# A minibinder against the sheet edge of dynein light chain

An exposed β-strand edge poses a double chemical problem: its backbone needs hydrogen-bond partners, while the side chains flanking it need a complementary surface. Dynein light chain from Sordariomycetes presented such an edge, surrounded by aromatic, aliphatic and charged residues, to a 70-residue minibinder. Every structure and binding effect described here was predicted by computation, not measured.

Target sequence: MADAKSTSPAPREKLEAQVKSADMTEDMQQECIEVAQEAMAKFTIEKDIAQHIKRTFDERKGPTWHCIVGRNFGSFVTHETKHFIYFYLGHCAILLFKTQ

Starting binder: MSYLDRLIALFREEAPDAEIVMAFQDKDLLFFTIEIENPEQASKIEEIGRRFLERTGLGVVVLMRLKEPQ

A model of the two together, with the target as the first chain:
């Protein structure tokens, strides 16, 4: 009998995404989710996760992107945004937005 | 009255020319998108949010956008 799949490890399961609010195309939302999933697979520290996401989007979409990972927000106000997404991967909150 | 409703009321009272496009609460975070007619409105909106955070301890996120001219 060939391998039984029941015992083989799957790749680490992707964390489930829950989009809370967004102002961007659905294709861009999916790209944000995929990059965040990649970042969370590579890094465990929220600041490192956020940096990976920001750098990826600055390179792909042009500056200037801002990313906050985790729910420890103080008063956060911006004068002008072009795109944003606020979503969870598992229990981890992620805010990603572009200024200019 | 919920904390979200209280902050909505403050924005409407103290910054009536700004339009709240979306508002929701996610646990201890209040999240707003607001359209403003000119950049000068931003400082008042920031002050309202900061004051609310100081009084309640809830996080406040406001993403602002200028309205397109008609």
């Amino acid at each position: 009998m060939a391998d039984a799949k029941s015992t083989s490890p799957a790749p680490r399961e992707k964390l489930e995404a829950q989009v809370k609010s967004a102002d961007m195309t659905e294709d861009m939302q999916q790209e944000c989710i995929e990059v965040a999933q990649e970042a969370m697979a590579k890094f465990t520290i929220e600041k490192d996760i956020a940096q990976h996401i920001k750098r990826t989007f600055d390179e792909r979409k042009g500056p200037t992107w801002h990313c906050i990972v985790g729910r420890n927000f103080g008063s956060f106000v911006t004068h002008e945004t072009k795109h944003f997404i606020y979503f969870y991967l598992g229990h981890c909150a992620i805010l990603l937005f572009k200024t200019q | 009255m919920s904390y979200l409703d209280r902050l909505i009321a403050l924005f409407r009272e103290e910054a009536p020319d700004a339009e709240i496009v979306m508002a929701f609460q996610d646990k201890d975070l209040l999240f707003f998108t607001i359209e403003i007619e000119n950049p000068e409105q931003a400082s008042k909106i920031e002050e309202i949010g900061r004051r609310f955070l100081e009084r309640t301890g809830l996080g406040v996120v406001v993403l602002m956008r200028l309205k397109e001219p008609q």

In the starting model, binder strand 3 paired with the target backbone at F76, T78 and T81. Strands 1 and 2 covered target F73, F84, Y86 and Y88, and helix 2 lay alongside the paired edge. All mutations below were made in the binder.

## 1. L29N/L63M

Basically, L29N/L63M pushed predicted binding downward, and the start remained the running best. On strand 2, N29 gained a hydrogen bond to the backbone of target R71 but lost leucine's contact with target Y86. On strand 3, M63 kept leucine's partners, target T81 and F84. Binder F31 and T33 both lost target F84, so thinner packing may have outweighed the new bond.

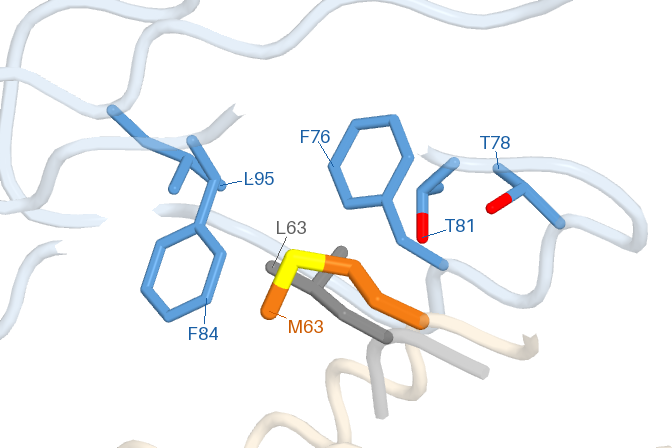
L63M, with the old side chain gray, the new one orange, and target residues including T81, F84 and L95 blue. Dashes in these pictures mark polar contacts in a single prediction; only those that persist from model to model count as bonds in the text.

## 2. L29N/V61I

In terms of predicted binding, L29N/V61I was an improvement and became the running best. The pose shifted, and N29 replaced leucine's aromatic packing with hydrogen bonds to target Y88 and the backbone of target R71 and F73. On strand 3, the larger I61 reached target Y86 as well as F73, plausibly supplying the cover that L29 had provided.

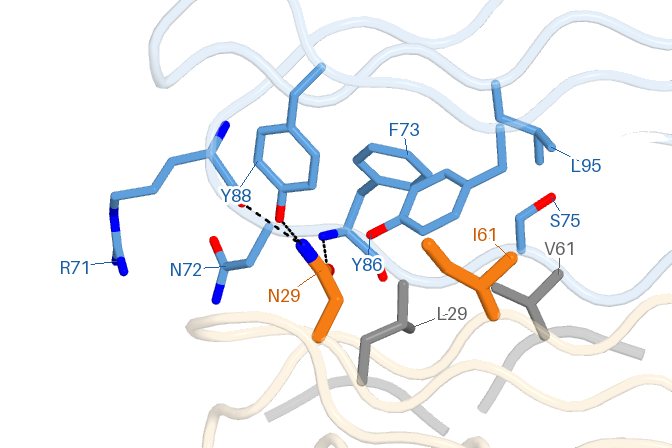
L29N/V61I beside target R71, F73, Y86 and Y88.

## 3. L63M

Once L63M was in place, the binder was predicted to bind more tightly, and the mutation was kept. Leucine had touched target V77 and F84; the longer, flexible methionine also reached H79, L95 and F97. This design differed from variant 1 only by V61I, showing that isoleucine mattered in this combination.

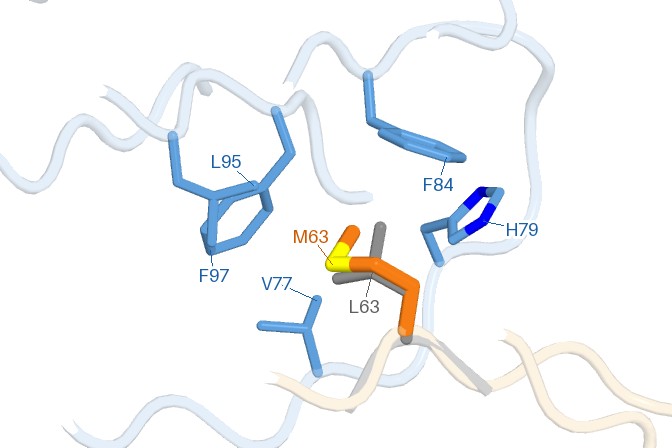
L63M among target V77, H79, F84, L95 and F97.

## 4. I45W/M64H

I45W/M64H was expected to lower affinity sharply and was dropped. On helix 2, I45 had grazed target F76, whereas W45 found no lasting partner. On strand 3, H64 exchanged methionine's packing against target F76 and V77 for contacts with T78 and H79. Binder D28, N29 and V60 each lost a polar link, suggesting a disturbance across the interface.

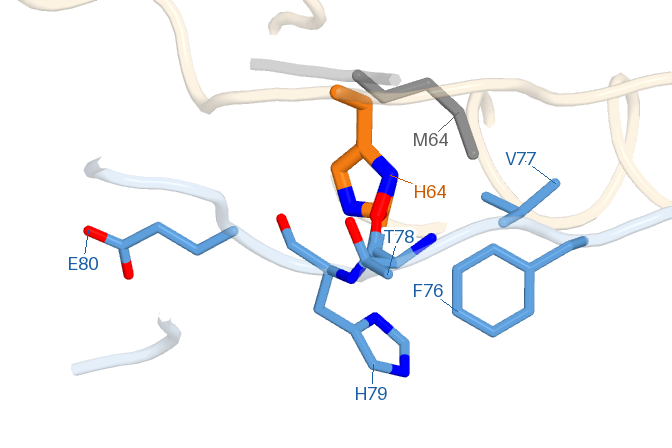
M64H beside target F76, V77, T78 and H79.

## 5. I61K

With I61K, the modelled association deteriorated severely, so I61 stayed. Isoleucine had rested against target F73 and Y86, but the lysine variant could not be placed reliably. Burying a charge in that aromatic patch was the likely cost.

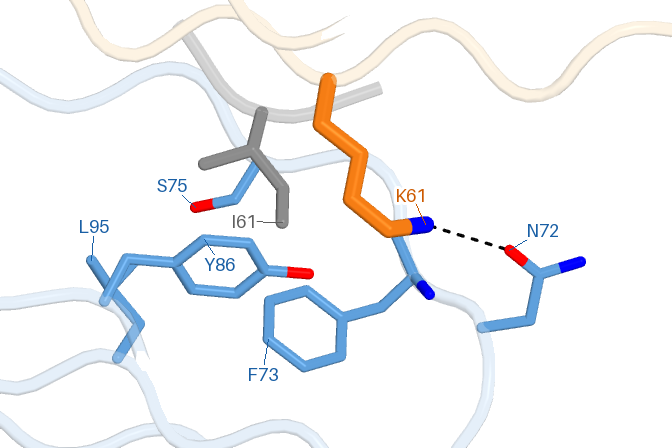
I61K near target F73, Y86 and L95.

## 6. G59Y

G59Y, on binder strand 3, greatly weakened predicted binding and was discarded. Glycine had only brushed target N72 and F73, and no dependable pose emerged with tyrosine. The ring may have lacked room, or the backbone may have needed glycine's flexibility.

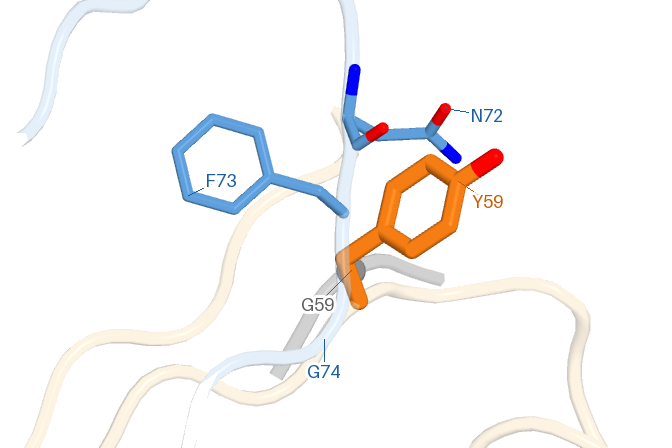
G59Y laid onto the earlier design's pose, beside target N72, F73 and G74.

## 7. F31P/E46F

F31P/E46F pushed computed binding steeply downward and was not kept. F31 on strand 2 had contacted target S21, F84 and Y86, and E46 on helix 2 had touched target F76. The variant's placement was uncertain. Proline removes both the aromatic ring and a backbone hydrogen-bond donor, but its effect could not be separated from that of E46F.

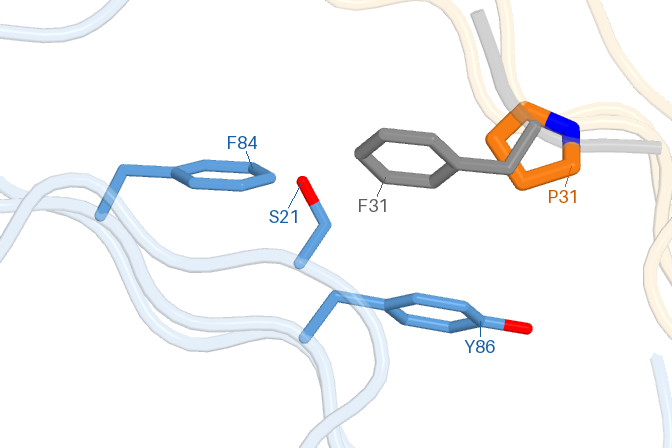
F31P facing target S21, F84 and Y86.

## 8. F31D/R65S

For predicted binding, F31D/R65S was a long step backward from the running best, which stood. No trustworthy pose was found. Aspartate put a charge where F31 had met target F84 and Y86, while serine could not replace the salt bridge from binder R65 to target D23. Both may have contributed.

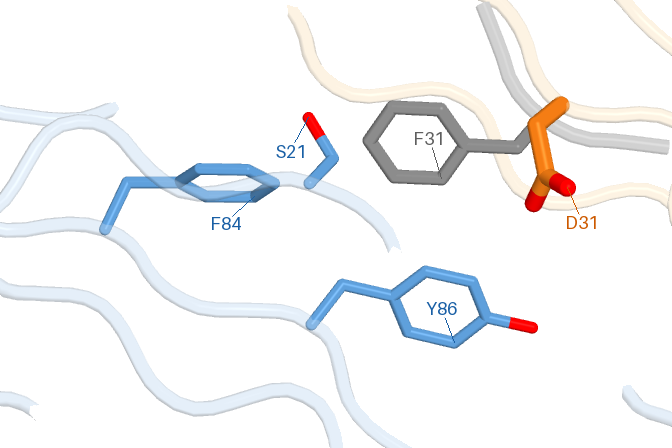
F31D facing target S21, F84 and Y86.

## 9. I45W

Once I45W was in place, the binder was predicted to bind far more loosely, so I45 was retained. The glancing contact with target F76 vanished, and binder R50 lost that ring too. These small changes hardly explained the drop, though tryptophan may have displaced helix 2. Its effect alone left the role of M64H in variant 4 unresolved.

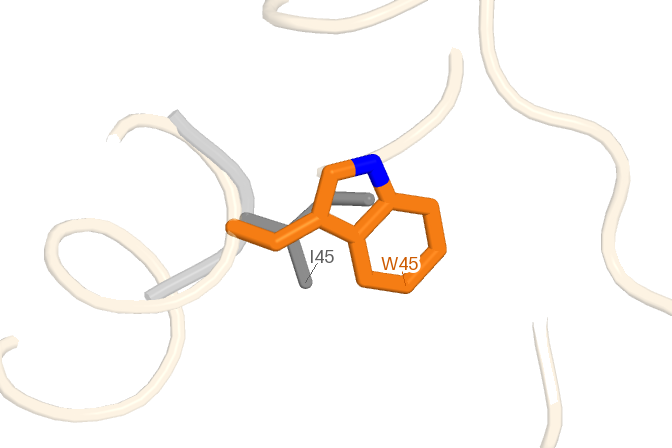
I45W, with no target residue close enough to be drawn.

## 10. K27W/F31Y

K27W/F31Y was expected to lower affinity greatly and was set aside. Binder loop residue K27 had leaned on target Y88, and F31 on target S21, F84 and Y86. The variant had no reliable pose, leaving open whether the bulky indole, the added hydroxyl or both interfered.

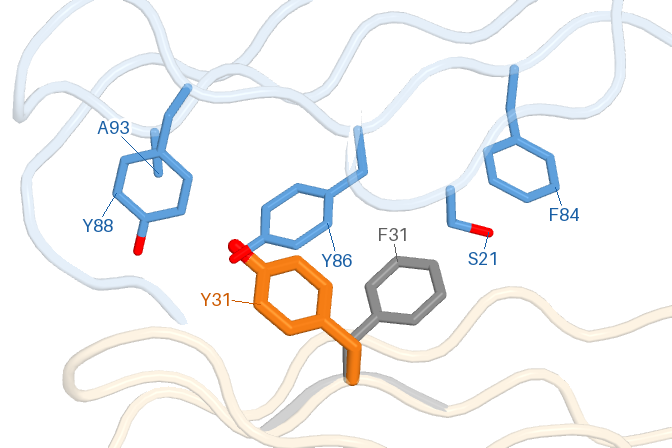
F31Y laid onto the earlier design's pose, near target S21, F84, Y86 and Y88.

## 11. D26S/K27G

With D26S/K27G, the predicted association worsened drastically, and neither mutation was kept. D26 on strand 1 had formed a salt bridge with target K20, and both original residues had touched target Y88. New contacts could not be assigned confidently, but glycine may have loosened the turn that presented binder D28 and N29.

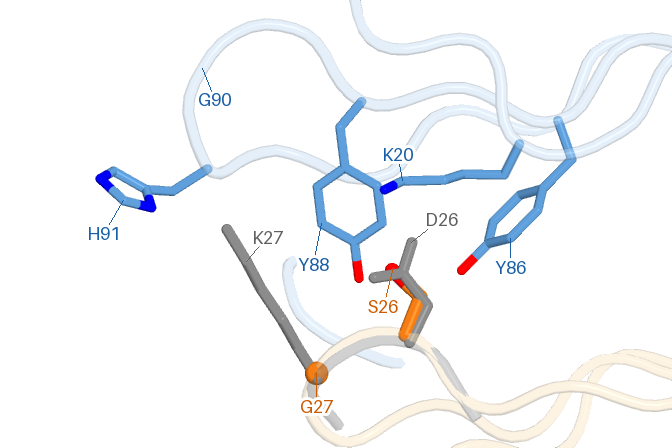
D26S/K27G laid onto the earlier design's pose, near target K20, Y88 and G90.

## 12. F24L/F31Q/I61L

F24L/F31Q/I61L, spanning three binder strands, strongly weakened computed binding and was dropped. All three original side chains had converged on target Y86, with F24 also covering target K20 and S21. No credible pose remained, perhaps because removing two rings and reshaping their neighbour dismantled a shared hydrophobic cluster.

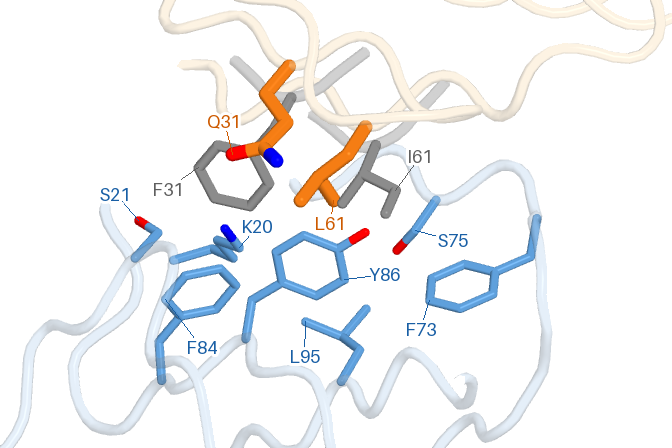
F31Q/I61L near target S21, F73, F84 and Y86.

## 13. G49F/L53Y

Basically, G49F/L53Y drove predicted binding far downward, leaving the running best unchanged. On helix 2, G49 had skimmed target F76, and L53 target F73 and G74. The variant could not be positioned with confidence. Light contact may not have meant enough space for two aromatic rings.

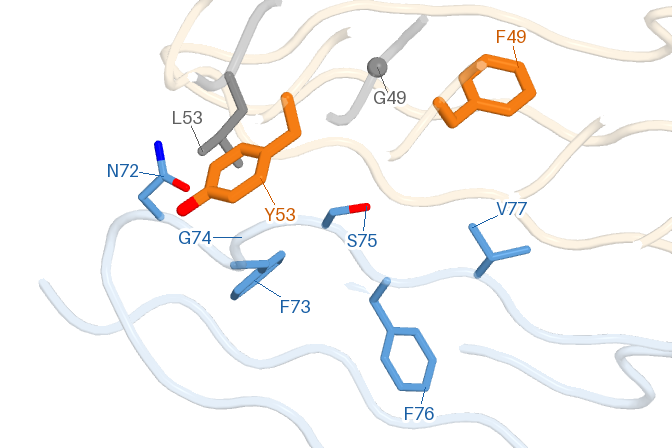
G49F/L53Y beside target F73, G74 and F76.

## 14. M22K/R65K

In terms of modelled binding, M22K/R65K improved on the running best and replaced it. On strand 1, K22 turned methionine's marginal contact with target S21 into a hydrogen bond. K65 lost arginine's salt bridge to target D23 and found no stable substitute. That bridge was thus dispensable here, although neither mutation could be credited alone.

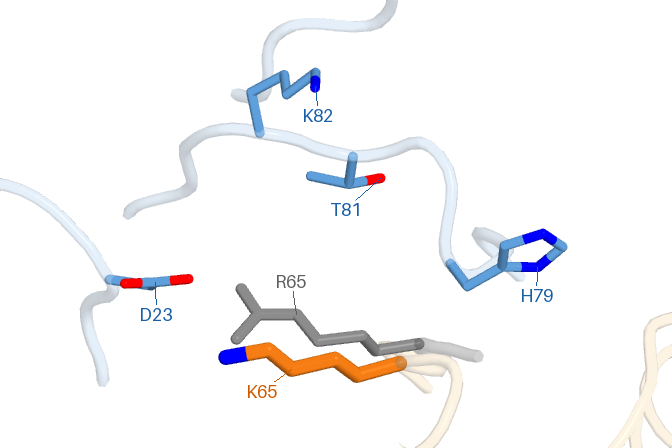
R65K near target D23, H79, T81 and K82.

## 15. F31S/T33I/L58P

Once F31S/T33I/L58P was in place, the binder was predicted to hold much more loosely, and the variant was discarded. Of phenylalanine's contacts, S31 retained only a faint one with target Y86. I33 packed more closely than threonine on target F84, while P58, like leucine, hardly met target N72. Binder D26 and K27 lost interactions with target Y88. The added packing apparently could not offset these losses.

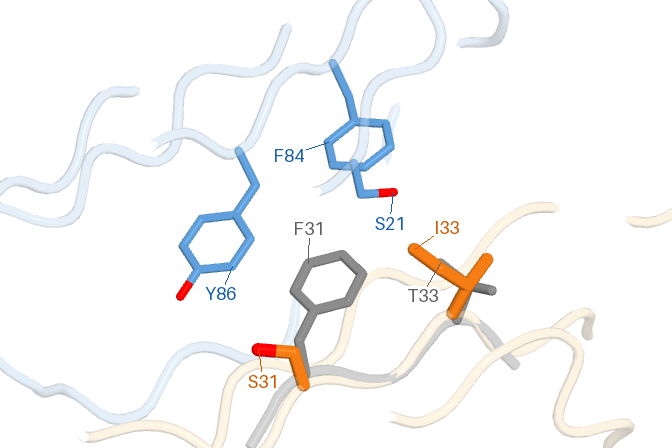
F31S/T33I facing target S21, F84 and Y86.

## 16. D26A/T33E/L53M

D26A/T33E/L53M was expected to raise affinity and was carried forward. A26 gave up the salt bridge to target K20 but still touched it, and kept its backbone hydrogen bond to target Y88. Where T33 had scarcely reached target F84, E33 lay against it and hydrogen-bonded to target S21. M53 settled onto target G74 and F76, replacing leucine's faint contacts. The longer side chains may have repaid the lost charge pair.

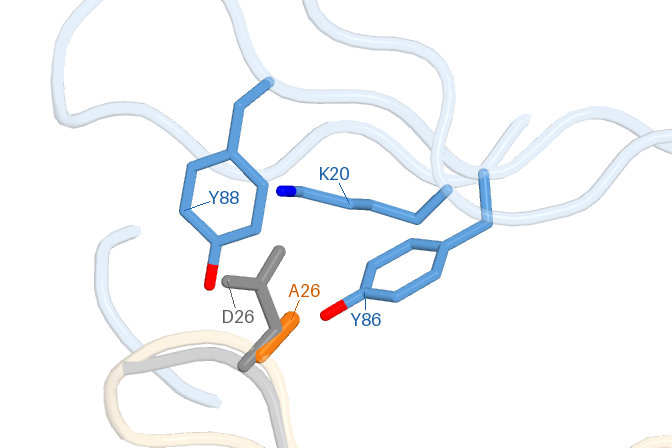
D26A beside target K20, Y86 and Y88.

## 17. R50F/M63F

With R50F/M63F, the computed association deteriorated sharply, and the running best stood. F50 touched target F76, as arginine had. F63 kept methionine's contacts with target V77 and L95 and added T81 and F97, but lost F84. Binder M64 also lost its packing on target V77. A rigid ring may have strained the strand's fit, though the contacts did not clearly explain so large a loss.

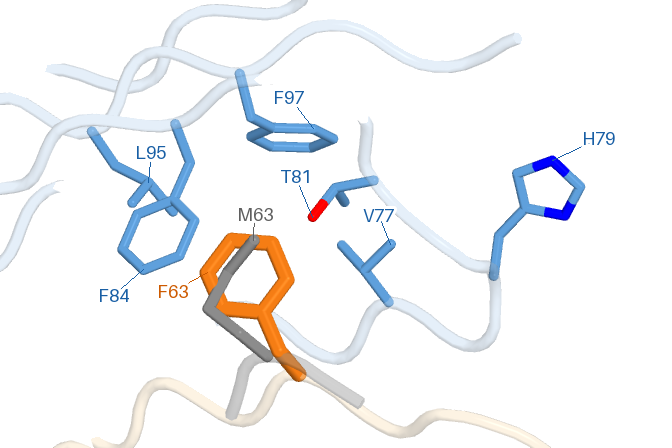
M63F among target V77, T81, F84, L95 and F97.

## 18. F31L/I61L

F31L/I61L, on binder strands 2 and 3, greatly weakened predicted binding and was dropped. The original pair had covered target F73, F84 and Y86, whereas the leucines yielded no convincing pose. Both sites stayed hydrophobic, which suggested that shape mattered at one or both.

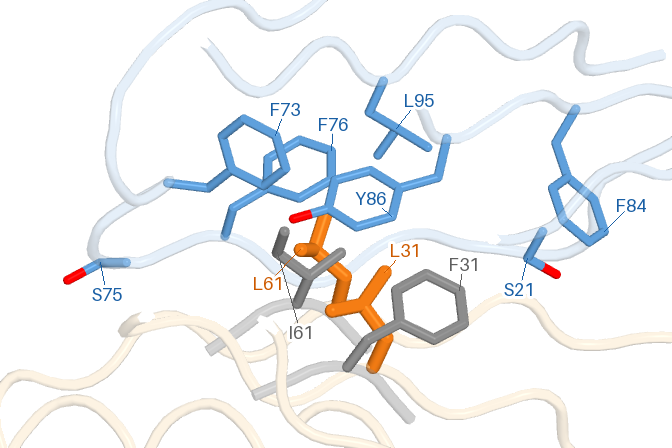
F31L/I61L near target F73, F84 and Y86.

## 19. N29Q

N29Q pushed predicted binding downward, so asparagine stayed. Glutamine kept the hydrogen bond to the backbone of target F73 and gained packing on target Y86, but lost the bonds to target R71 and Y88. The extra methylene probably carried the amide out of alignment.

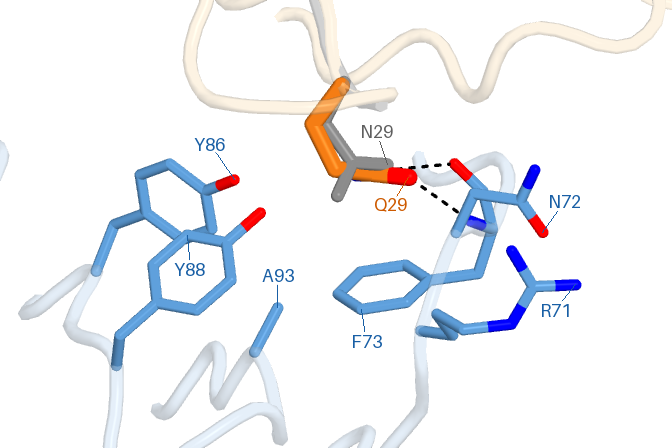
N29Q beside target R71, N72, F73, Y86 and Y88.

## What this target wants from a binder

The overall best was variant 16, carrying M22K/D26A/L29N/T33E/L53M/V61I/L63M/R65K. Its predicted binding was far better than the start's, and its interface was modelled with confidence.

Final binder: MSYLDRLIALFREEAPDAEIVKAFQAKDNLFFEIEIENPEQASKIEEIGRRFMERTGLGVIVMMKLKEPQ

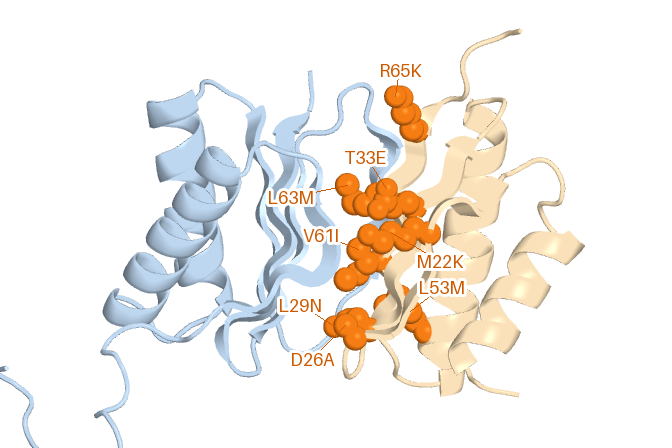
The whole final complex, with the target pale blue, the binder pale orange and side chains that differ from the start as orange spheres.

The predictions favored backbone pairing of binder V60, V62 and M64 with the target edge from F73 to H79, backed by closely fitted hydrophobic side chains. These were β-branched I61 against target F73 and Y86, flexible M63 against target V77, F84 and L95, and the rings of F24 and F31 around target Y86. Every variant replacing F31 fared far worse, although each also carried other mutations.

Around that core, the predictions favored a short amide at binder 29 to bond with the target loop and Y88. The best design also kept binder D28 paired with target R71, while binder K22, E33 and M53 were favored only as parts of combinations.

The predictions argued against lysine at binder 61, a longer amide at 29, and bulky aromatics at 45 or 59. Paired aromatic substitutions at 49/53 and 50/63 also fared poorly, suggesting that this surface rewarded fit more than hydrophobic bulk.